# Tuning a nanobody against the YcgL domain protein ECA2367

The surface in question, on the YcgL domain-containing protein ECA2367, spans two helices, a short strand and nearby loops, including a run of prolines. Our binder is a 125-residue nanobody, numbered sequentially along its chain rather than by an antibody scheme. Every structure and outcome here is computed, and nothing has been measured.

Target: MFCVIYRSVKRDQTYLYVEKKDDFSRVPEELMKSFGAPQLAMVLPLNGRKKLANADIEKVKLALQEQGFYLQVPPPVESLLTTPV

Starting nanobody: QVQLVESGGGSVQAGGSLRLSCAASGNIRILDNMGWFRQGPGKEREGVASIRISDGSTYYTDSVKGRFTISQDNAKNTIYLQMNSLKPEDTAMYFCAGSSATLYFSLEALFYFYWGRGTQVTVSS

The predicted pose of the binder on its target:
């Protein structure tokens, strides 16, 4: 399994994963409009990989297989710690 | 591949309470966030409450804070919306929604990819 990761110019720290470079055909149109022009960030194989830095690899694989994309919105706990508790 | 089924809607007098349930089935491991949305007559669909499945974090729209509580029962793959002190303004079709995205401000319908058919809540004055 293979993924291509794009960064959003409109939404901070928002990443979109798809199976094929430049293939957003399975991504909802409204989401692509909000995401903006996708900026290629990384291309990597998922088979044999045990970890991703900010995502659960098994959830990513499942989303790519079932939906055709995976959306990662801001980095987890670290981003929340910059707001008042 | 994910099915969401709401229940618990109905009619109630102002000041009353209702508890909505949403049972998830199918490939539910894809879900990282779930929530409740509502659409009143002639209005846009709006987010009410959301919960992140992994850690139980919750978020509410301002108009329901202190009155509504979202919760989960992971053993039953079900979320709930306890609605207290109901007002006529709470009258709406309530929808359960799910997302495979990791969300912290998860009241945007755009980020929810799975939807139930809705359950009607009517609050009479």
């Amino acid at each position: 399994m293979f993924c291509v990761i794009y960064r959003s110019v409109k939404r901070d720290q928002t990443y979109l994963y798809v199976e094929k470079k430049d293939d957003f055909s399975r991504v909802p149109e409204e989401l692509m409009k909000s995401f903006g022009a996708p900026q290629l960030a990384m291309v990597l194989p998922l088979n044999g990989r045990k970890k991703l830095a900010n995502a659960d690899i098994e959830k990513v694989k499942l989303a790519l297989q079932e939906q055709g994309f995976y959306l990662q919105v801001p980095p987890p706990v670290e981003s929340l710690l910059t707001t008042p508790v | 591949q994910v099915q969401l089924v709401e229940s618990g809607g109905g009619s109630v007098q102002a000041g009353g309470s209702l508890r909505l349930s949403c049972a998830a089935s199918g490939n539910i491991r894809i879900l990282d966030n779930m929530g409740w949305f509502r659409q009143g007559p002639g209005k846009e669909r709006e987010g009410v409450a959301s919960i992140r499945i992994s850690d139980g974090s919750t978020y509410y729209t301002d108009s329901v804070k202190g009155r509504f509580t979202i919760s989960q029962d992971n053993a039953k793959n079900t979320i709930y919306l306890q609605m207290n002190s109901l007002k006529p303004e709470d009258t709406a079709m309530y929808f359960c929604a799910g997302s495979s995205a990791t969300l912290y401000f998860s009241l945007e319908a755009l980020f929810y990819f799975y939807w139930g058919r809705g359950t009607q809540v009517t609050v009479s004055s």

A script chooses the mutations, and each candidate is built on, and compared with, the best design so far.

## 1. F105→R

Problem: The starting nanobody has no reliable pose, so the contacts of its CDR3 residue F105 are unknown. What does F105→R do?

Solution: It is predicted to boost binding and is carried forward. R105 only grazes the target's P76 and S79, too little to explain the gain.

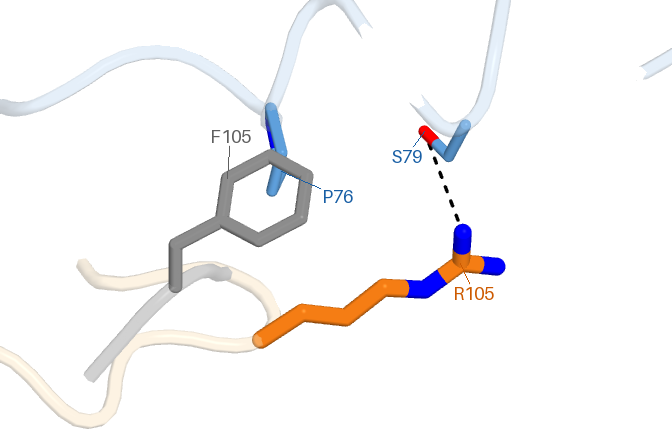
F105→R near target P76 and S79, with the old side chain in gray, the new one in orange and the target's residues in blue. Dashes in these pictures mark polar contacts in a single prediction; the discussion ignores those that don't recur across predictions.

## 2. I30→L and T102→N

Problem: In CDR1, I30 rests on the target's helical L62, A63, E66 and Q67. In CDR3, T102 hydrogen-bonds to target Y70, pairs backbones with L71 and V73, and touches Q72. How do I30→L and T102→N fare together?

Solution: The candidate is predicted to bind much more tightly, and both mutations stay. L30 keeps all but Q67, while N102 merely brushes V73. Binder D32 now meets target K59, while binder L31 loses its backbone hydrogen bond to K59 and L103 leaves target V73. These contacts don't explain the gain, and neither mutation can take sole credit.

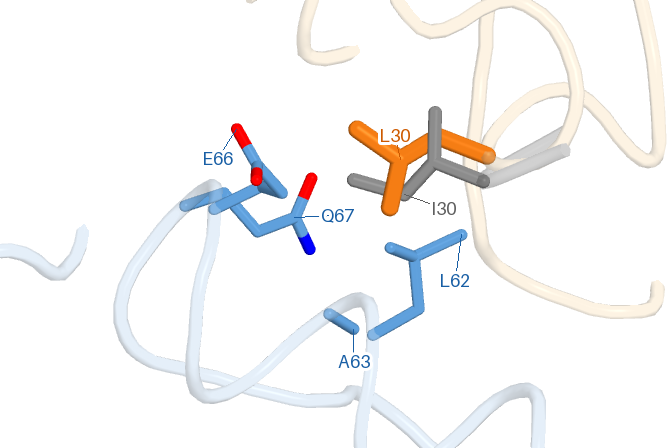
I30→L beside target L62, A63, E66 and Q67.

## 3. Y104→I

Problem: CDR3's Y104 lies against the target's P75 and P76. What happens with Y104→I?

Solution: Binding is predicted to diminish, so tyrosine stays. I104 reaches only P76, and binder D32 no longer packs against target K59. A flat aromatic ring probably covers prolines better than a short, branched chain.

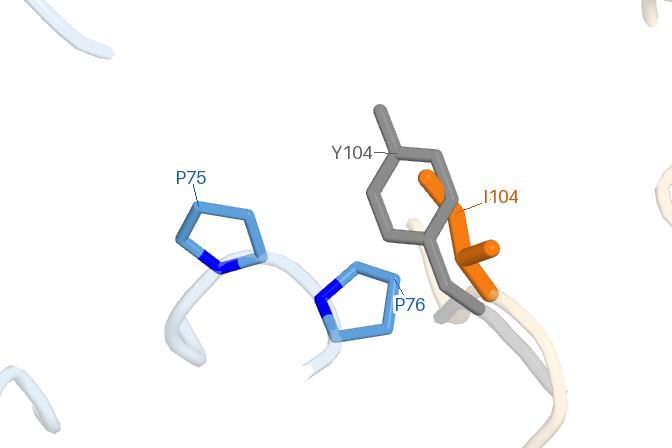
Y104→I with target P75 and P76.

## 4. D32→S

Problem: CDR1's D32 leans on the target's K59 and forms a salt bridge with it. How does D32→S compare?

Solution: It is predicted to be advantageous and joins the best design so far. S32 hydrogen-bonds to K59, and binder Y104 adds target P74. Serine may keep a polar link while avoiding the cost of stripping water from a charge.

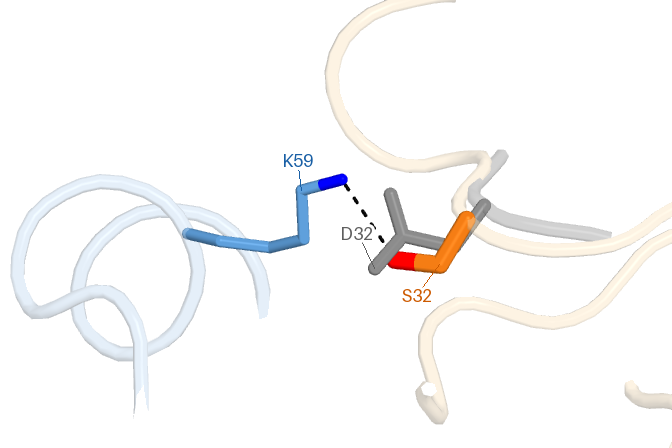
D32→S next to target K59.

## 5. S100→M

Problem: S100, in CDR3, hydrogen-bonds to the target's Q67. What follows from S100→M?

Solution: The mutation is predicted to be very damaging and is dropped. M100 touches target Q67, F69 and Y70, but both its predecessor's hydrogen bond and binder Y114's bond to Q67 disappear. Extra hydrophobic contact apparently cannot replace them.

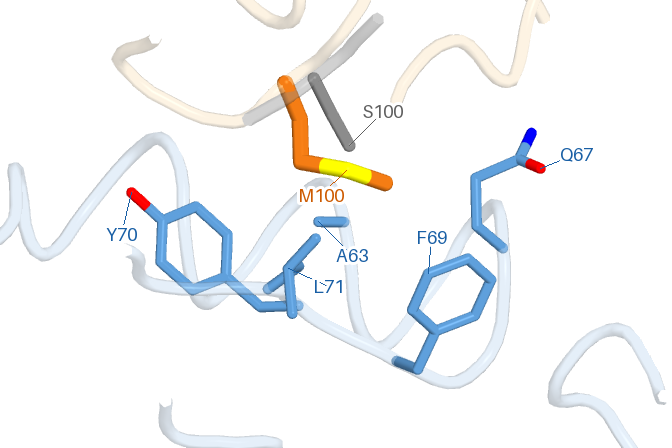
S100→M among target A63, Q67, F69, Y70 and L71.

## 6. S32→R

Problem: Binder S32 holds its hydrogen bond to target K59. How does S32→R fare?

Solution: This candidate is predicted to bind far more weakly, so serine remains. No dependable pose emerges. A long, positive side chain beside a lysine plausibly brings both repulsion and crowding.

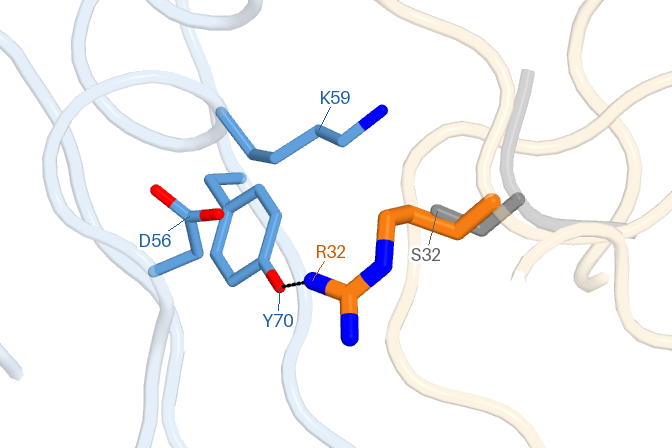
S32→R with target D56, K59 and Y70.

## 7. L30→I and S32→D

Problem: Binder L30 covers target L62, A63 and E66, and S32 bonds to K59. What does restoring the starting residues, L30→I and S32→D, do?

Solution: The pair is predicted to diminish binding and is set aside. I30 regains target Q67 and D32 its salt bridge, while binder Y104 loses target P74. Candidate 4 makes aspartate the likelier cause, though this pair cannot separate the two.

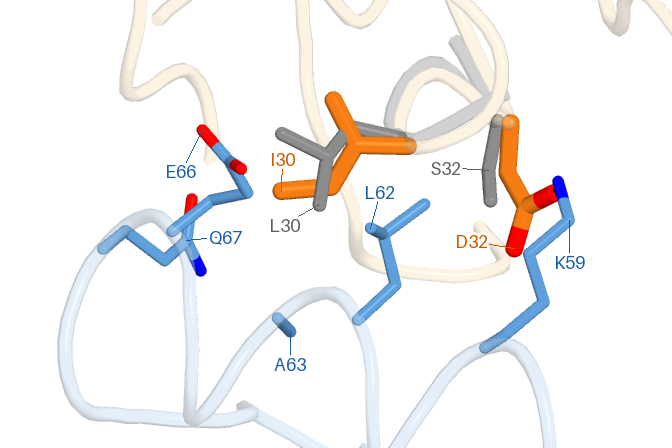
L30→I and S32→D along target K59, L62, A63, E66 and Q67.

## 8. F111→K

Problem: CDR3's F111 nestles among the target's R11, L31, L71 and V73. What is the effect of F111→K?

Solution: Predicted binding falls sharply, and phenylalanine is retained. The model cannot place this variant with confidence. Lysine would probably put a charge into a largely hydrophobic patch, next to the already positive R11.

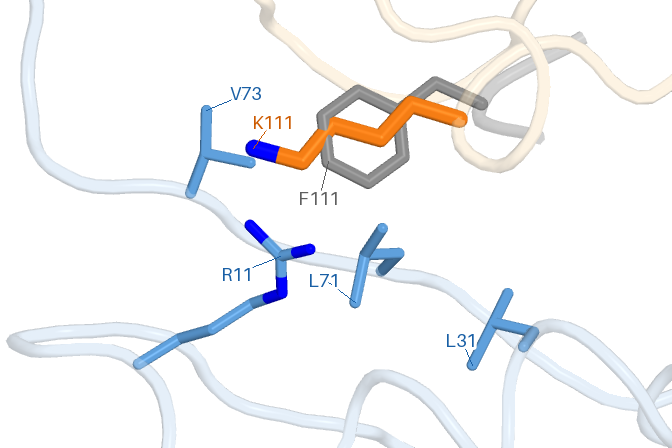
F111→K amid target R11, L31, L71 and V73.

## 9. L30→Q and Y104→M

Problem: Binder L30 sits on target L62, A63 and E66, while Y104 spans target P74 to P76. What comes of L30→Q with Y104→M?

Solution: Together they are predicted to be highly damaging, and neither is kept. The pose becomes uncertain. Losing a hydrophobic contact on the helix, the ring on the prolines, or both could be responsible.

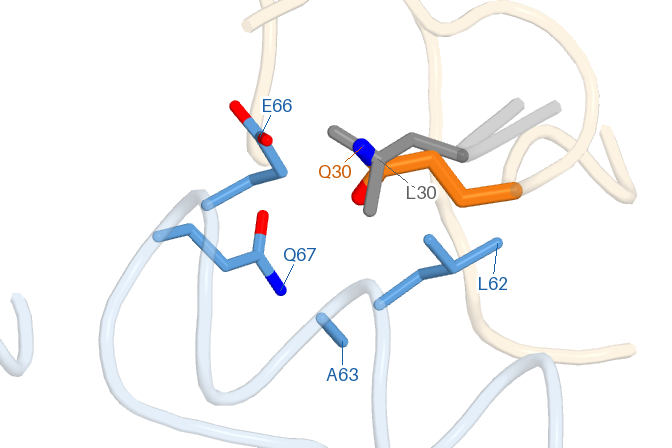
L30→Q facing target L62, A63, E66 and Q67.

## 10. A101→K

Problem: CDR3's A101 touches L71 on the target's strand. How does A101→K turn out?

Solution: It is predicted to diminish binding greatly and is discarded. No convincing pose results. The site may be too snug and hydrophobic for a long, charged side chain.

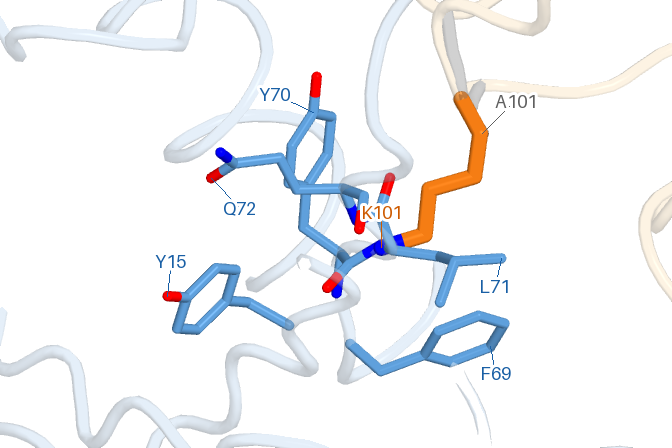
A101→K, laid onto the earlier design's pose, with target Y15, F69, Y70, L71 and Q72.

## 11. R29→K and L30→N

Problem: CDR1's R29 only skims target K59 and L62, while L30 contacts L62, A63 and E66. What about R29→K with L30→N?

Solution: Much weaker binding is predicted, so both are left behind. K29 makes a backbone hydrogen bond to target K59, but N30 retains only L62. Reduced coverage of the helix is a plausible cause, though neither mutation is tested alone.

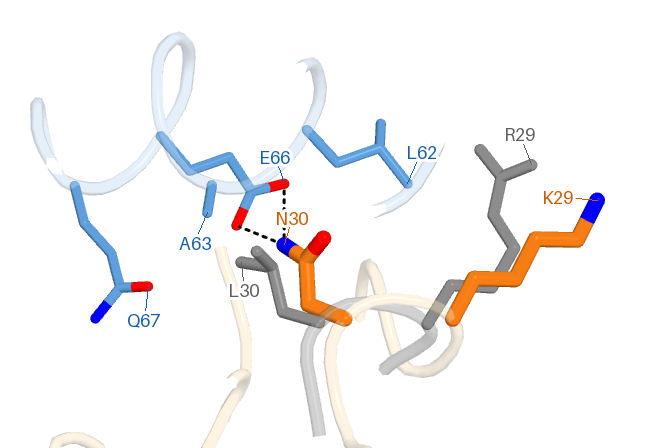
L30→N and R29→K near target L62, A63, E66 and Q67.

## 12. L31→I

Problem: The binder's own L31, in CDR1, makes only glancing contact with target K59. What does L31→I do?

Solution: It is predicted to be tolerated, with essentially no change, and leucine stays. I31 is just as marginal at K59, as might be expected for a similar side chain.

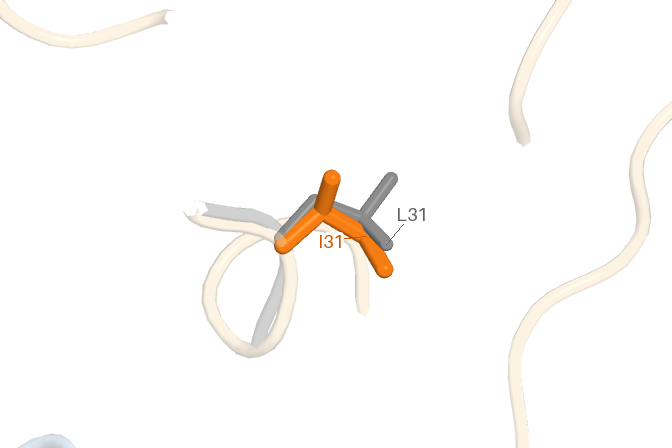
L31→I in the binder, with no target residue close enough to be drawn.

## 13. L31→D

Problem: Binder L31 still only brushes target K59. What does L31→D do?

Solution: The mutation is predicted to be severely damaging and is not adopted. The variant lacks a reliable pose, which so faint a contact doesn't explain. Since leucine and isoleucine both serve, a hydrophobic residue here may support CDR1's shape.

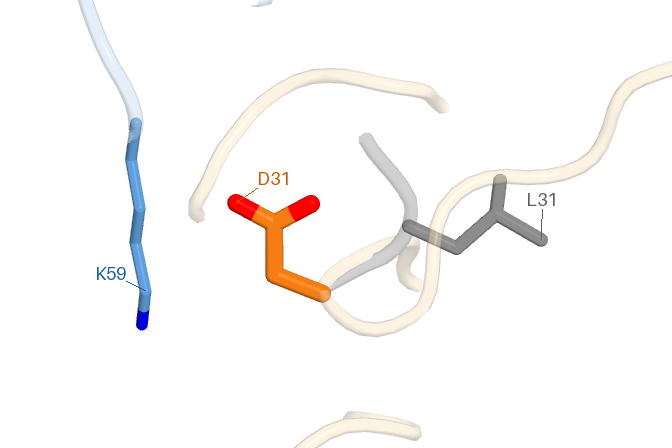
L31→D near target K59.

## 14. L30→I

Problem: Binder L30 lies across target L62, A63 and E66. How does L30→I fare alone?

Solution: Predicted binding is about the same, so L30 remains. I30 adds target Q67, and binder L31 gains a backbone hydrogen bond to target K59, while binder N27 loses target L62. This near tie points to S32→D for candidate 7's decline. It also suggests that T102→N drives candidate 2's gain, although the background differs.

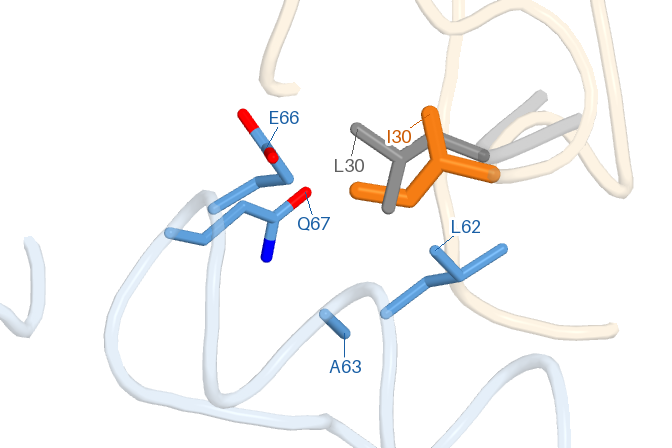
L30→I against target L62, A63, E66 and Q67.

## 15. A101→P

Problem: Binder A101 rests against target L71. What happens with A101→P?

Solution: The candidate is predicted to bind far more weakly, and alanine stays. P101 touches target L71 and V73, but binder Y104 loses target P74 and F111 loses target L31. Proline's rigid ring may distort CDR3; along with the lysine result, this suggests little room for change.

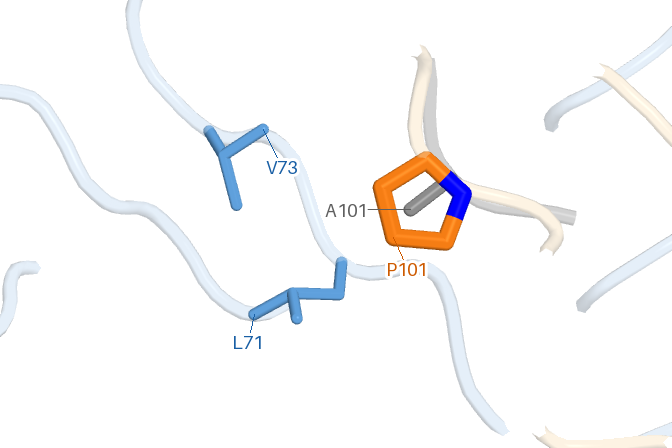
A101→P beside target L71 and V73.

## 16. F113→N

Problem: CDR3's F113 fits against the target's L31, F69 and L71. What is the effect of F113→N?

Solution: It is predicted to diminish binding steeply and is rejected. No trustworthy pose is found. Small, polar asparagine probably cannot cover this hydrophobic cluster.

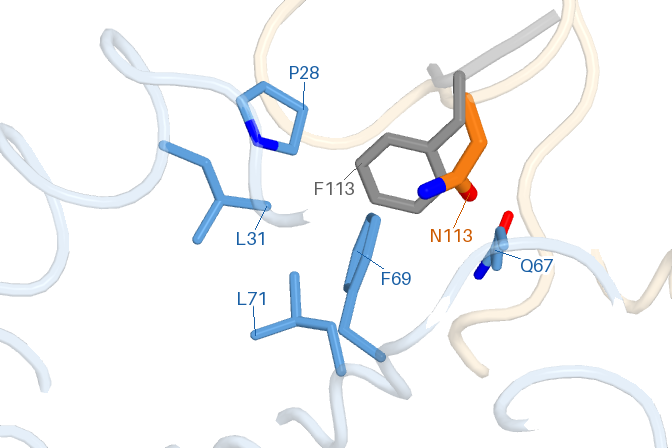
F113→N among target P28, L31, Q67, F69 and L71.

## What this target wants

The best design overall is candidate 4, carrying I30→L, D32→S, T102→N and F105→R. It is predicted to bind much more tightly than the start, with a moderately confident interface.

Final nanobody: QVQLVESGGGSVQAGGSLRLSCAASGNIRLLSNMGWFRQGPGKEREGVASIRISDGSTYYTDSVKGRFTISQDNAKNTIYLQMNSLKPEDTAMYFCAGSSANLYRSLEALFYFYWGRGTQVTVSS

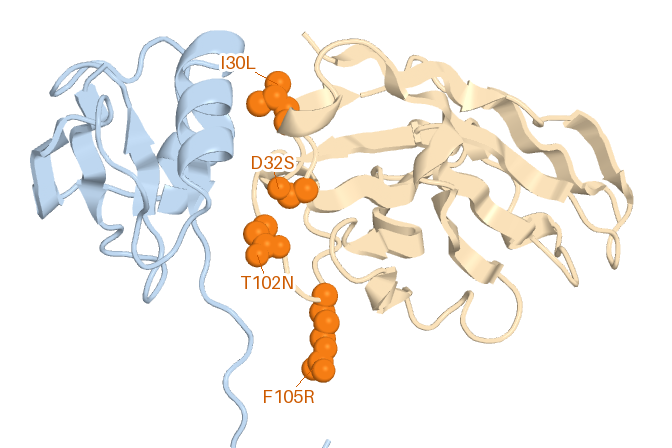
The whole final complex, with the target in pale blue, the binder in pale orange and the side chains that differ from the start as orange spheres.

The predictions favor a hydrophobic CDR3 face: F111 and F113 over the target's L31 and L71, a small A101 against target L71, and aromatic Y104 along the prolines. Binder S100 and Y114 supply hydrogen bonds to target Q67. They also favor keeping N102 and R105, for reasons the contacts leave open. Binder L103 on target V73, L110 on target L31 and S34, and E108's salt bridge to target R11 contribute modelled contacts but are untested.

In CDR1, the predictions favor leucine or isoleucine at 30, facing the target's L62 and A63, the same choice at 31, and small, neutral serine at 32 opposite target K59.

They disfavor charge at binder positions 31, 32, 101 and 111, methionine at 100, proline at 101, isoleucine at 104 and asparagine at 113. Polar residues at 30 also look unpromising, though they appear only in paired mutations.